Q: The target is a DUF1798 family protein from Bacillaceae, possibly a single domain of it: MYEQLRRLTNELLKYNDEILQIAEKAVNSHEQPDFFQQVKPFADAVSQTVEKWRQEALAWIRTERPQHVHSQQIEATSENIEKIVVEAFYPAVKLRRLKQFHQSIDYTLTLVSERLEMRSNQ

The starting design is a minibinder of 89 residues: MKVKFILPIVNQIDDDDDDDLVTFKIIVYFVDKDGDFEFLPFYLQVRKGDREEAKKFLKEIAETLRKLGISEEDVEEFVKEAEEVISKN

The two are predicted to dock like this:
């Protein structure tokens, strides 16, 4: 039960790490990325995963009411991923600010993953 | 304002309440005059196959982009890309 949400959460954890790696590479680069061959395909894939995740996570919260996971965290995490997925490719990326988004995203995704692994005893 | 890139990322979102409706999430990315990265999400809900309502909404987004100082060439490319994605769904 909720196996798709678990898979999507793990995929986003992986994408969030990839986004940070892209940003770290971009700060050392003098070249603009190729939007159509590099940025858009990655951003499209991440955005599709995020949207499915958002829908599944919100449905999960409505049904199971997991402890300390709220819909506002899901919405904010979804928006933050979509903002940084494109920004990360550009040499002007403000790495410290992007790392703050990365940490916030990682926190919520990990919280969702942990709550999915917990079994309700109550 | 200088725009480095403005292209839509359009996702179709399933509508739980009505099978006749489709919602598109359209995200426009740009860099403002201060060099700060910005994004603007737009949500469009239309009846499936209603191309005229979708086109009307895209015109409203295009006008918003023009008011932000985005070039007509970039706005026209945005509209073209968004229309192509919407028409495939």
């Amino acid at each position: 039960m909720y196996e798709q949400l678990r898979r999507l959460t793990n995929e986003l954890l992986k994408y969030n790490d990839e986004i940070l790696q892209i940003a770290e590479k971009a700060v050392n680069s003098h070249e603009q990325p190729d939007f159509f061959q590099q940025v858009k395909p990655f951003a499209d894939a991440v955005s599709q995963t995020v949207e499915k995740w958002r829908q599944e996570a919100l449905a999960w919260i409505r049904t199971e009411r997991p402890q300390h996971v709220h819909s506002q965290q899901i919405e904010a995490t979804s928006e933050n991923i979509e903002k940084i997925v494109v920004e990360a490719f550009y040499p002007a990326v403000k790495l410290r600010r992007l790392k703050q988004f990365h940490q916030s995203i990682d926190y919520t995704l990990t919280l969702v993953s942990e709550r999915l692994e917990m079994r309700s005893n109550q | 304002m200088k725009v480095k890139f403005i292209l839509p990322i359009v996702n179709q979102i399933d509508d739980d309440d009505d099978d006749d409706l489709v919602t598109f999430k359209i995200i426009v990315y740009f860099v403002d005059k201060d060099g700060d990265f910005e994004f603007l999400p737009f949500y469009l809900q239309v009846r499936k196959g209603d191309r005229e309502e979708a086109k009307k909404f895209l015109k409203e987004i295009a006008e918003t982009l023009r008011k932000l100082g985005i070039s007509e060439e970039d706005v026209e490319e945005f509209v073209k890309e968004a229309e192509e994605v919407i028409s495939k769904n």

Which part of the target forms the site?

A: It is mostly helical, comprising F35, F36, K40, A43, D44, S47, Q48, E51, R54, Q55, E79, E82, K83, V86 and E87, with Q32, Y90 and K94 in loops. All structures and outcomes here are computed predictions, and none has been tested by experiment. Each step is compared with the working design, the best one so far.

Q: The first replacement is F37→E, in the binder's third strand. What does the phenylalanine touch, and how does the change fare?

A: The starting design has no reliable placement on the target, so F37 has no known partners. The variant scores below it. Its placement is uncertain too, which leaves no contacts to explain the drop.

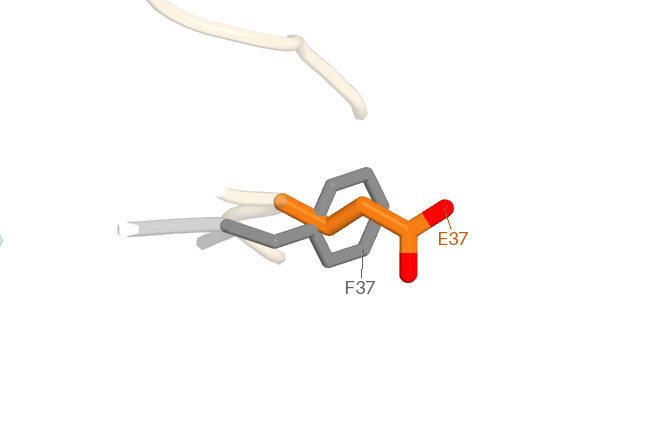
F37→E with the old binder laid onto the new pose, the old side chain gray and the new one orange; target residues would be blue, but none is near enough to draw. The close-ups each come from a single predicted structure, whose polar contacts are dashed; the discussion ignores those that don't recur across predictions.

Q: What about F37→Y, which keeps the ring and adds a hydroxyl?

A: The calculation disfavors it relative to the starting design. The binder still finds no dependable position, so the hydroxyl's effect cannot be traced.

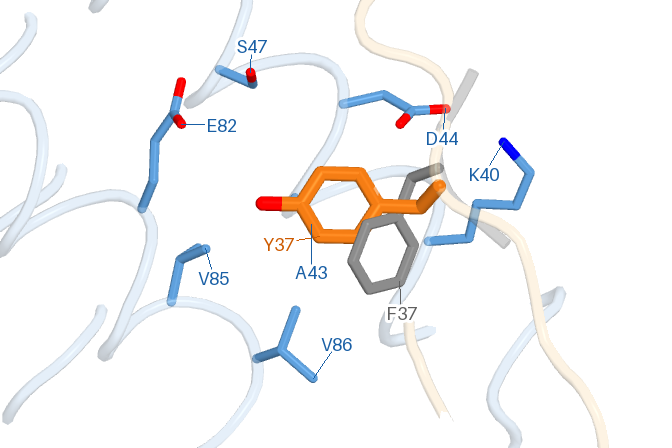
F37→Y with the old binder laid onto the new pose, shown with target residues including K40, A43, E82 and V86.

Q: How does N11→G do in the binder's first strand?

A: N11 likewise has no assignable partner, and removing its side chain is inferior by the score. The complex remains ill defined and offers no structural reason.

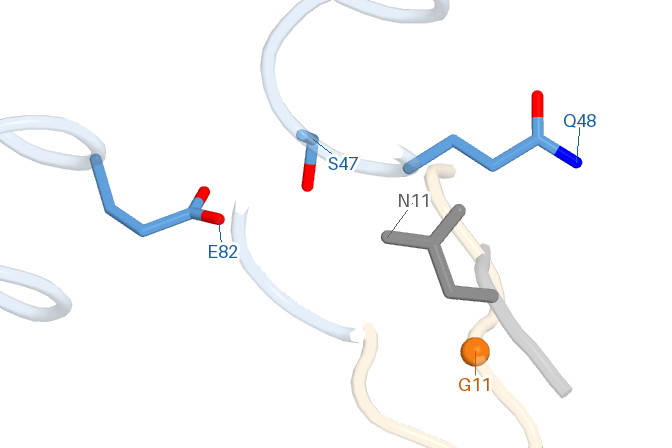
N11→G with target residues S47, Q48 and E82.

Q: And P8→H, in the same strand?

A: The proline's contacts are also unknown. Histidine scores below it, again without a trustworthy pose. It would loosen the backbone and add a polar ring, but whether either matters is unclear.

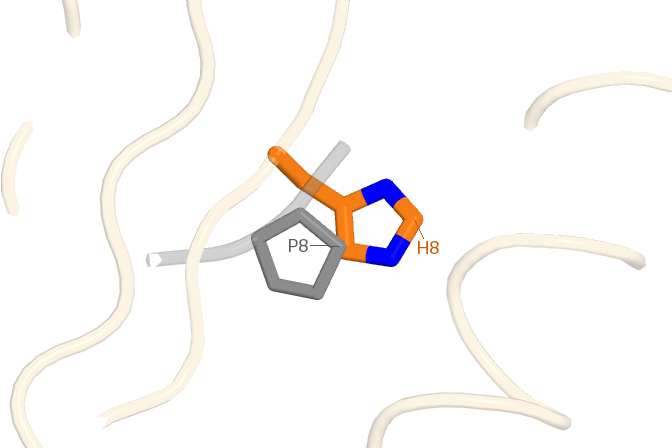
P8→H, with no target residue close enough to be drawn.

Q: Back at binder position 37, what happens with F37→H?

A: Against the still unplaced starting design, it is disfavored by the calculation, and the pose stays unresolved. Phenylalanine thus outscores glutamate, tyrosine and histidine. All are more polar, which suggests a preference for a nonpolar ring, though no contacts here confirm it.

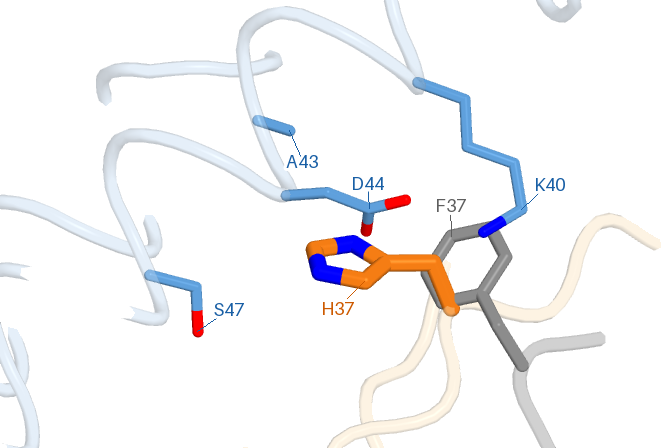
F37→H with the old binder laid onto the new pose, shown with target residues K40, A43, D44 and S47.

Q: Next is L7→G, taking a side chain off the first strand.

A: L7 has no defined contacts beforehand. The variant is far superior by the score and becomes the working design. The binder now has a credible pose, in which G7 only grazes the target's F35. So light a touch hardly explains the gain. Perhaps the leucine obstructs the approach, or glycine lets the strand bend to fit.

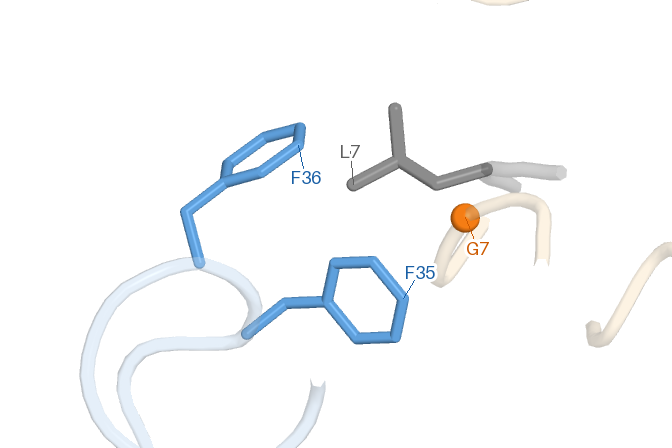
L7→G with target residues F35 and F36.

Q: With G7 in place, what does I9→L do?

A: The binder's I9 rests against the target's F35, K40 and A43. Its isomer scores far below the working design. L9 keeps only A43, and elsewhere the binder's N11 loses the target's S47 while its E81 loses F36. Leucine branches farther from the backbone than isoleucine, so it probably fits this patch poorly and unsettles the surrounding interface.

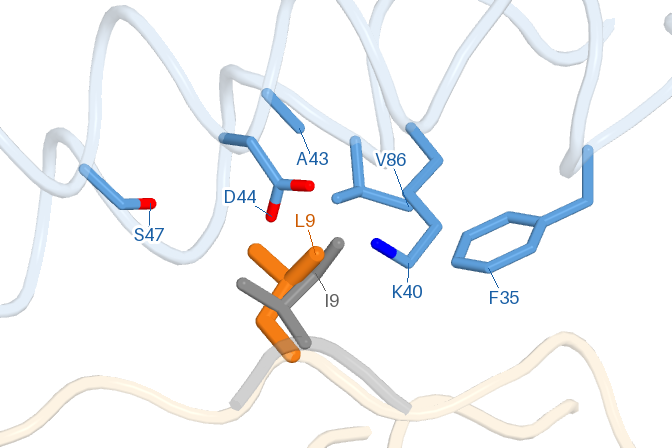
I9→L with target residues including F35, K40 and A43.

Q: Farther along that strand, how does I13→V compare?

A: I13 lies against the target's E51. Valine scores about level with it, and the working design keeps isoleucine. V13 makes the same contact, so the extra carbon seems to add little.

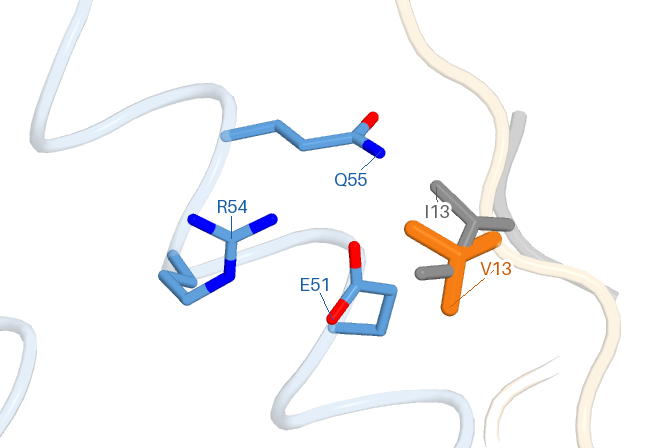
I13→V with target residues E51, R54 and Q55.

Q: What comes of Y43→R, in the binder's third strand?

A: Y43 has no consistent contact with the target. The calculation favors the arginine, and it is carried forward alongside G7. R43 sits near the target's R54, a pairing of like charges that would not ordinarily help. Meanwhile the binder's K25 gains a salt bridge to the target's E51, and its N11 loses contact with S47. The new bridge, or added positive charge near E51, may be responsible, but the arginine's own contact does not explain the result.

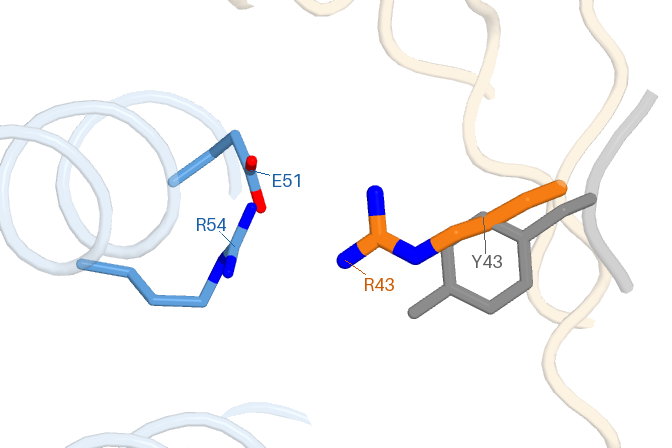
Y43→R with target residues E51 and R54.

Q: Turning to a binder loop, what about D15→E?

A: D15 makes no lasting contact with the target. The longer acid is neither favored nor disfavored, and it is not kept. E15 also finds no regular partner, which probably explains the tie.

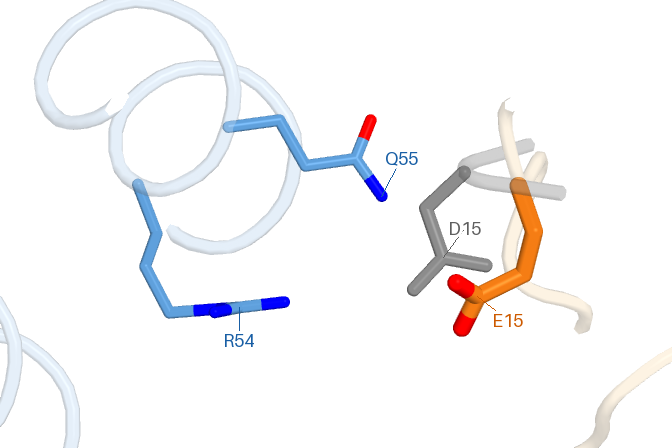
D15→E with target residues R54 and Q55.

Q: And D15→L, which removes that unpartnered charge?

A: The score is again essentially unchanged, so aspartate stays. L15 does not engage the target either, although the binder's N11 returns to the target's S47. This loop position appears to tolerate both acidic and nonpolar side chains.

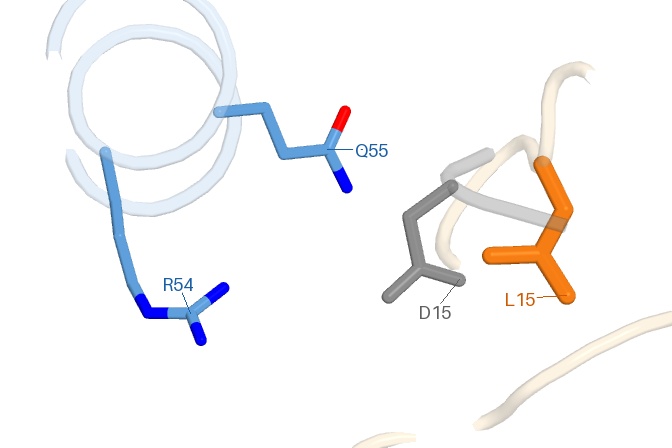
D15→L with target residues R54 and Q55.

Q: How does D36→E fare in the third strand?

A: The binder's D36 forms a salt bridge with the target's K94. Glutamate is about equal by the score and is not adopted. It keeps K94 and also reaches the target's R97. Exposed salt bridges often yield little, since they compete with water and restrain flexible side chains, and that may apply to the added one.

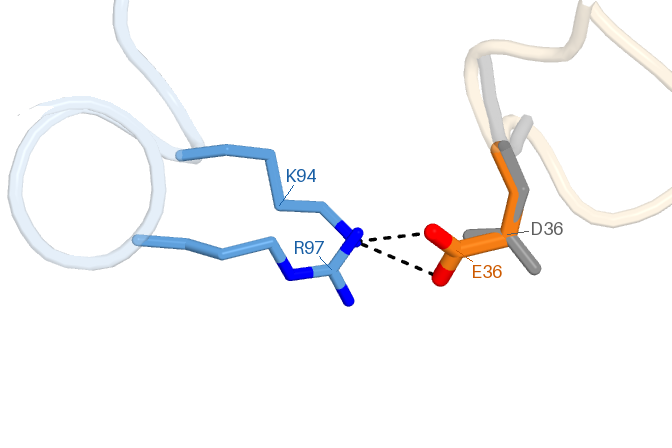
D36→E with target residues K94 and R97.

Q: In the binder's second helix, what is the effect of E81→M?

A: E81 leans on the target's F36. The calculation barely distinguishes the two designs, so glutamate remains. M81 meets the same ring, suggesting that the carbon chain of either residue can supply this contact.

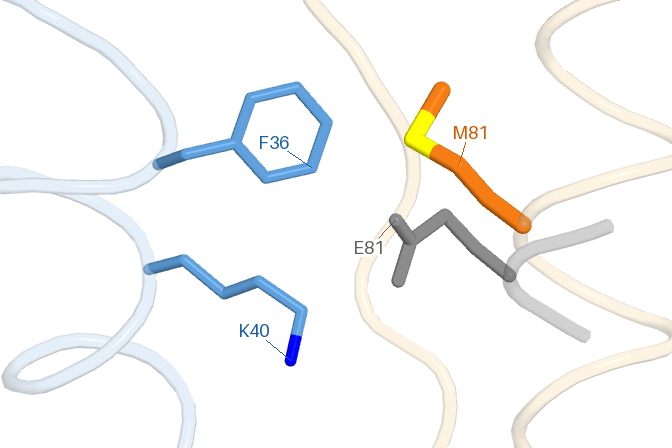
E81→M with target residues F36 and K40.

Q: What happens with I9→V?

A: This shortens the isoleucine that sits on the target's F35, K40 and A43, and the result is inferior by the score. V9 gives up those partners and touches D44 instead. The binder's N11 gains hydrogen bonds to the target's S47 and Q48, evidently without compensating. Valine branches like isoleucine but may be too short to fill the patch. Taken with leucine, it implies that both shape and length matter.

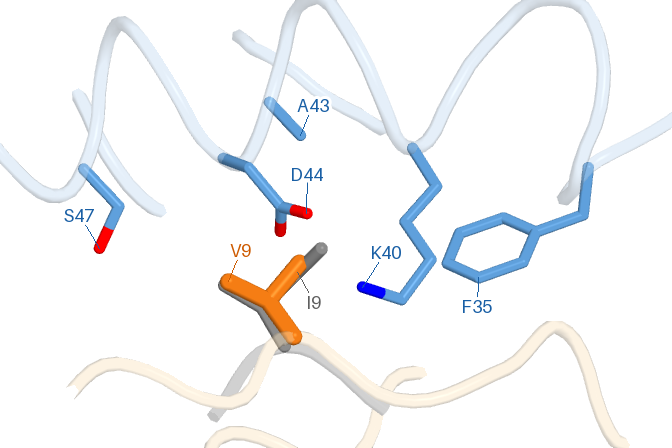
I9→V with target residues F35, K40, A43, D44 and S47.

Q: What about F39→M, in the third strand?

A: The binder's F39 contacts the target's K83. Methionine scores above it and joins G7 and R43 in the working design. M39 retains K83 and extends to the target's E79 and E82. A flexible, unbranched chain can probably settle among the carbon stems of these charged residues more easily than a rigid ring.

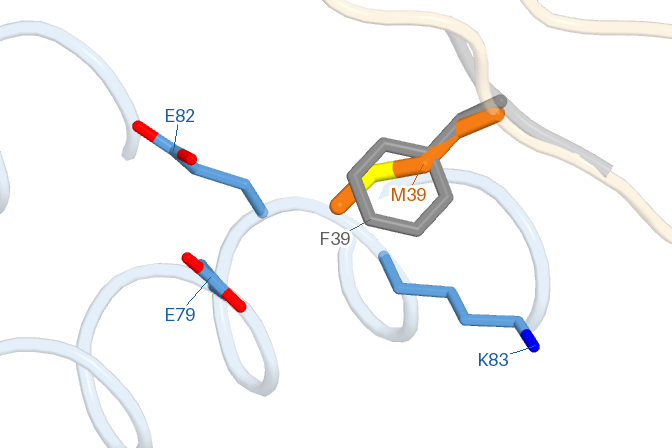
F39→M with target residues E79, E82 and K83.

Q: With M39 present, how does I9→V compare?

A: I9 starts out against the target's F35, K40 and A43, as before. The calculation disfavors valine in this background too, so isoleucine stays. V9 again shifts to D44. The binder's N11 gains a hydrogen bond to Q48 and its R43 a salt bridge to E51, while its D36 loses the bridge to K94. The repeat supports the idea that polar contacts elsewhere do not replace the isoleucine's packing.

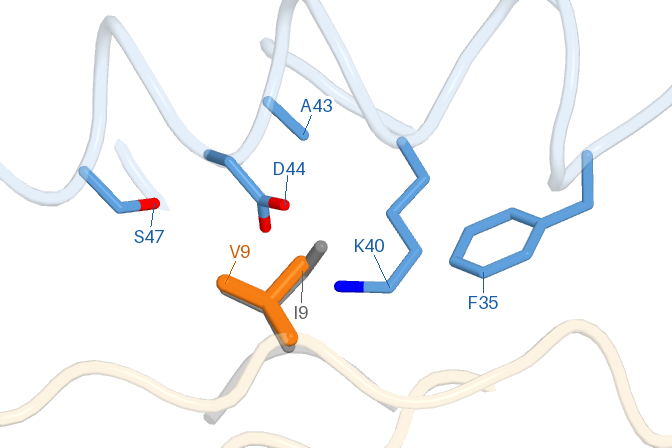
I9→V with target residues F35, K40, A43, D44 and S47.

Q: Which design is best overall?

A: The one carrying L7→G/F39→M/Y43→R, which scores far above the start and has a confidently predicted interface: MKVKFIGPIVNQIDDDDDDDLVTFKIIVYFVDKDGDFEMLPFRLQVRKGDREEAKKFLKEIAETLRKLGISEEDVEEFVKEAEEVISKN

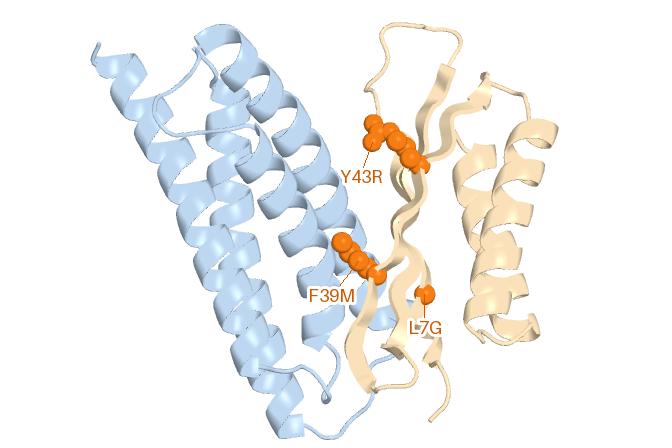
The final complex, with the target pale blue, the binder pale orange and the side chains that differ from the start as orange spheres.

Q: What does this target want from a binder?

A: The predictions favor nonpolar packing supported by complementary charges. In the binder's first strand, I9 covers the target's F35, K40 and A43, I6 meets F35 and Y90, and I13 rests on E51, where valine serves equally. Glycine is strongly preferred to leucine at binder position 7. In the third strand, F37 lies on the target's K83, V86 and E87, and flexible M39 on E79, E82 and K83.

In the final model, the binder's K25 pairs with the target's E82, D36 with K94, and E81 with K40. The binder's E77 and E81 also rest on F36, though methionine does as well at 81. Its K4 hydrogen bonds to Q32, I27 contacts E82, and Y29 lies on V86 while hydrogen bonding to the backbone of E82. Of these, only positions 36 and 81 are probed by replacements. Arginine is favored over tyrosine at binder position 43, for uncertain reasons.

The calculations argue against leucine or valine at binder position 9. They also disfavor more polar residues at 37, histidine at 8 and glycine at 11, although that evidence comes only from designs without a reliable pose. Changing loop position 15 or lengthening the acid at 36 brings no predicted benefit.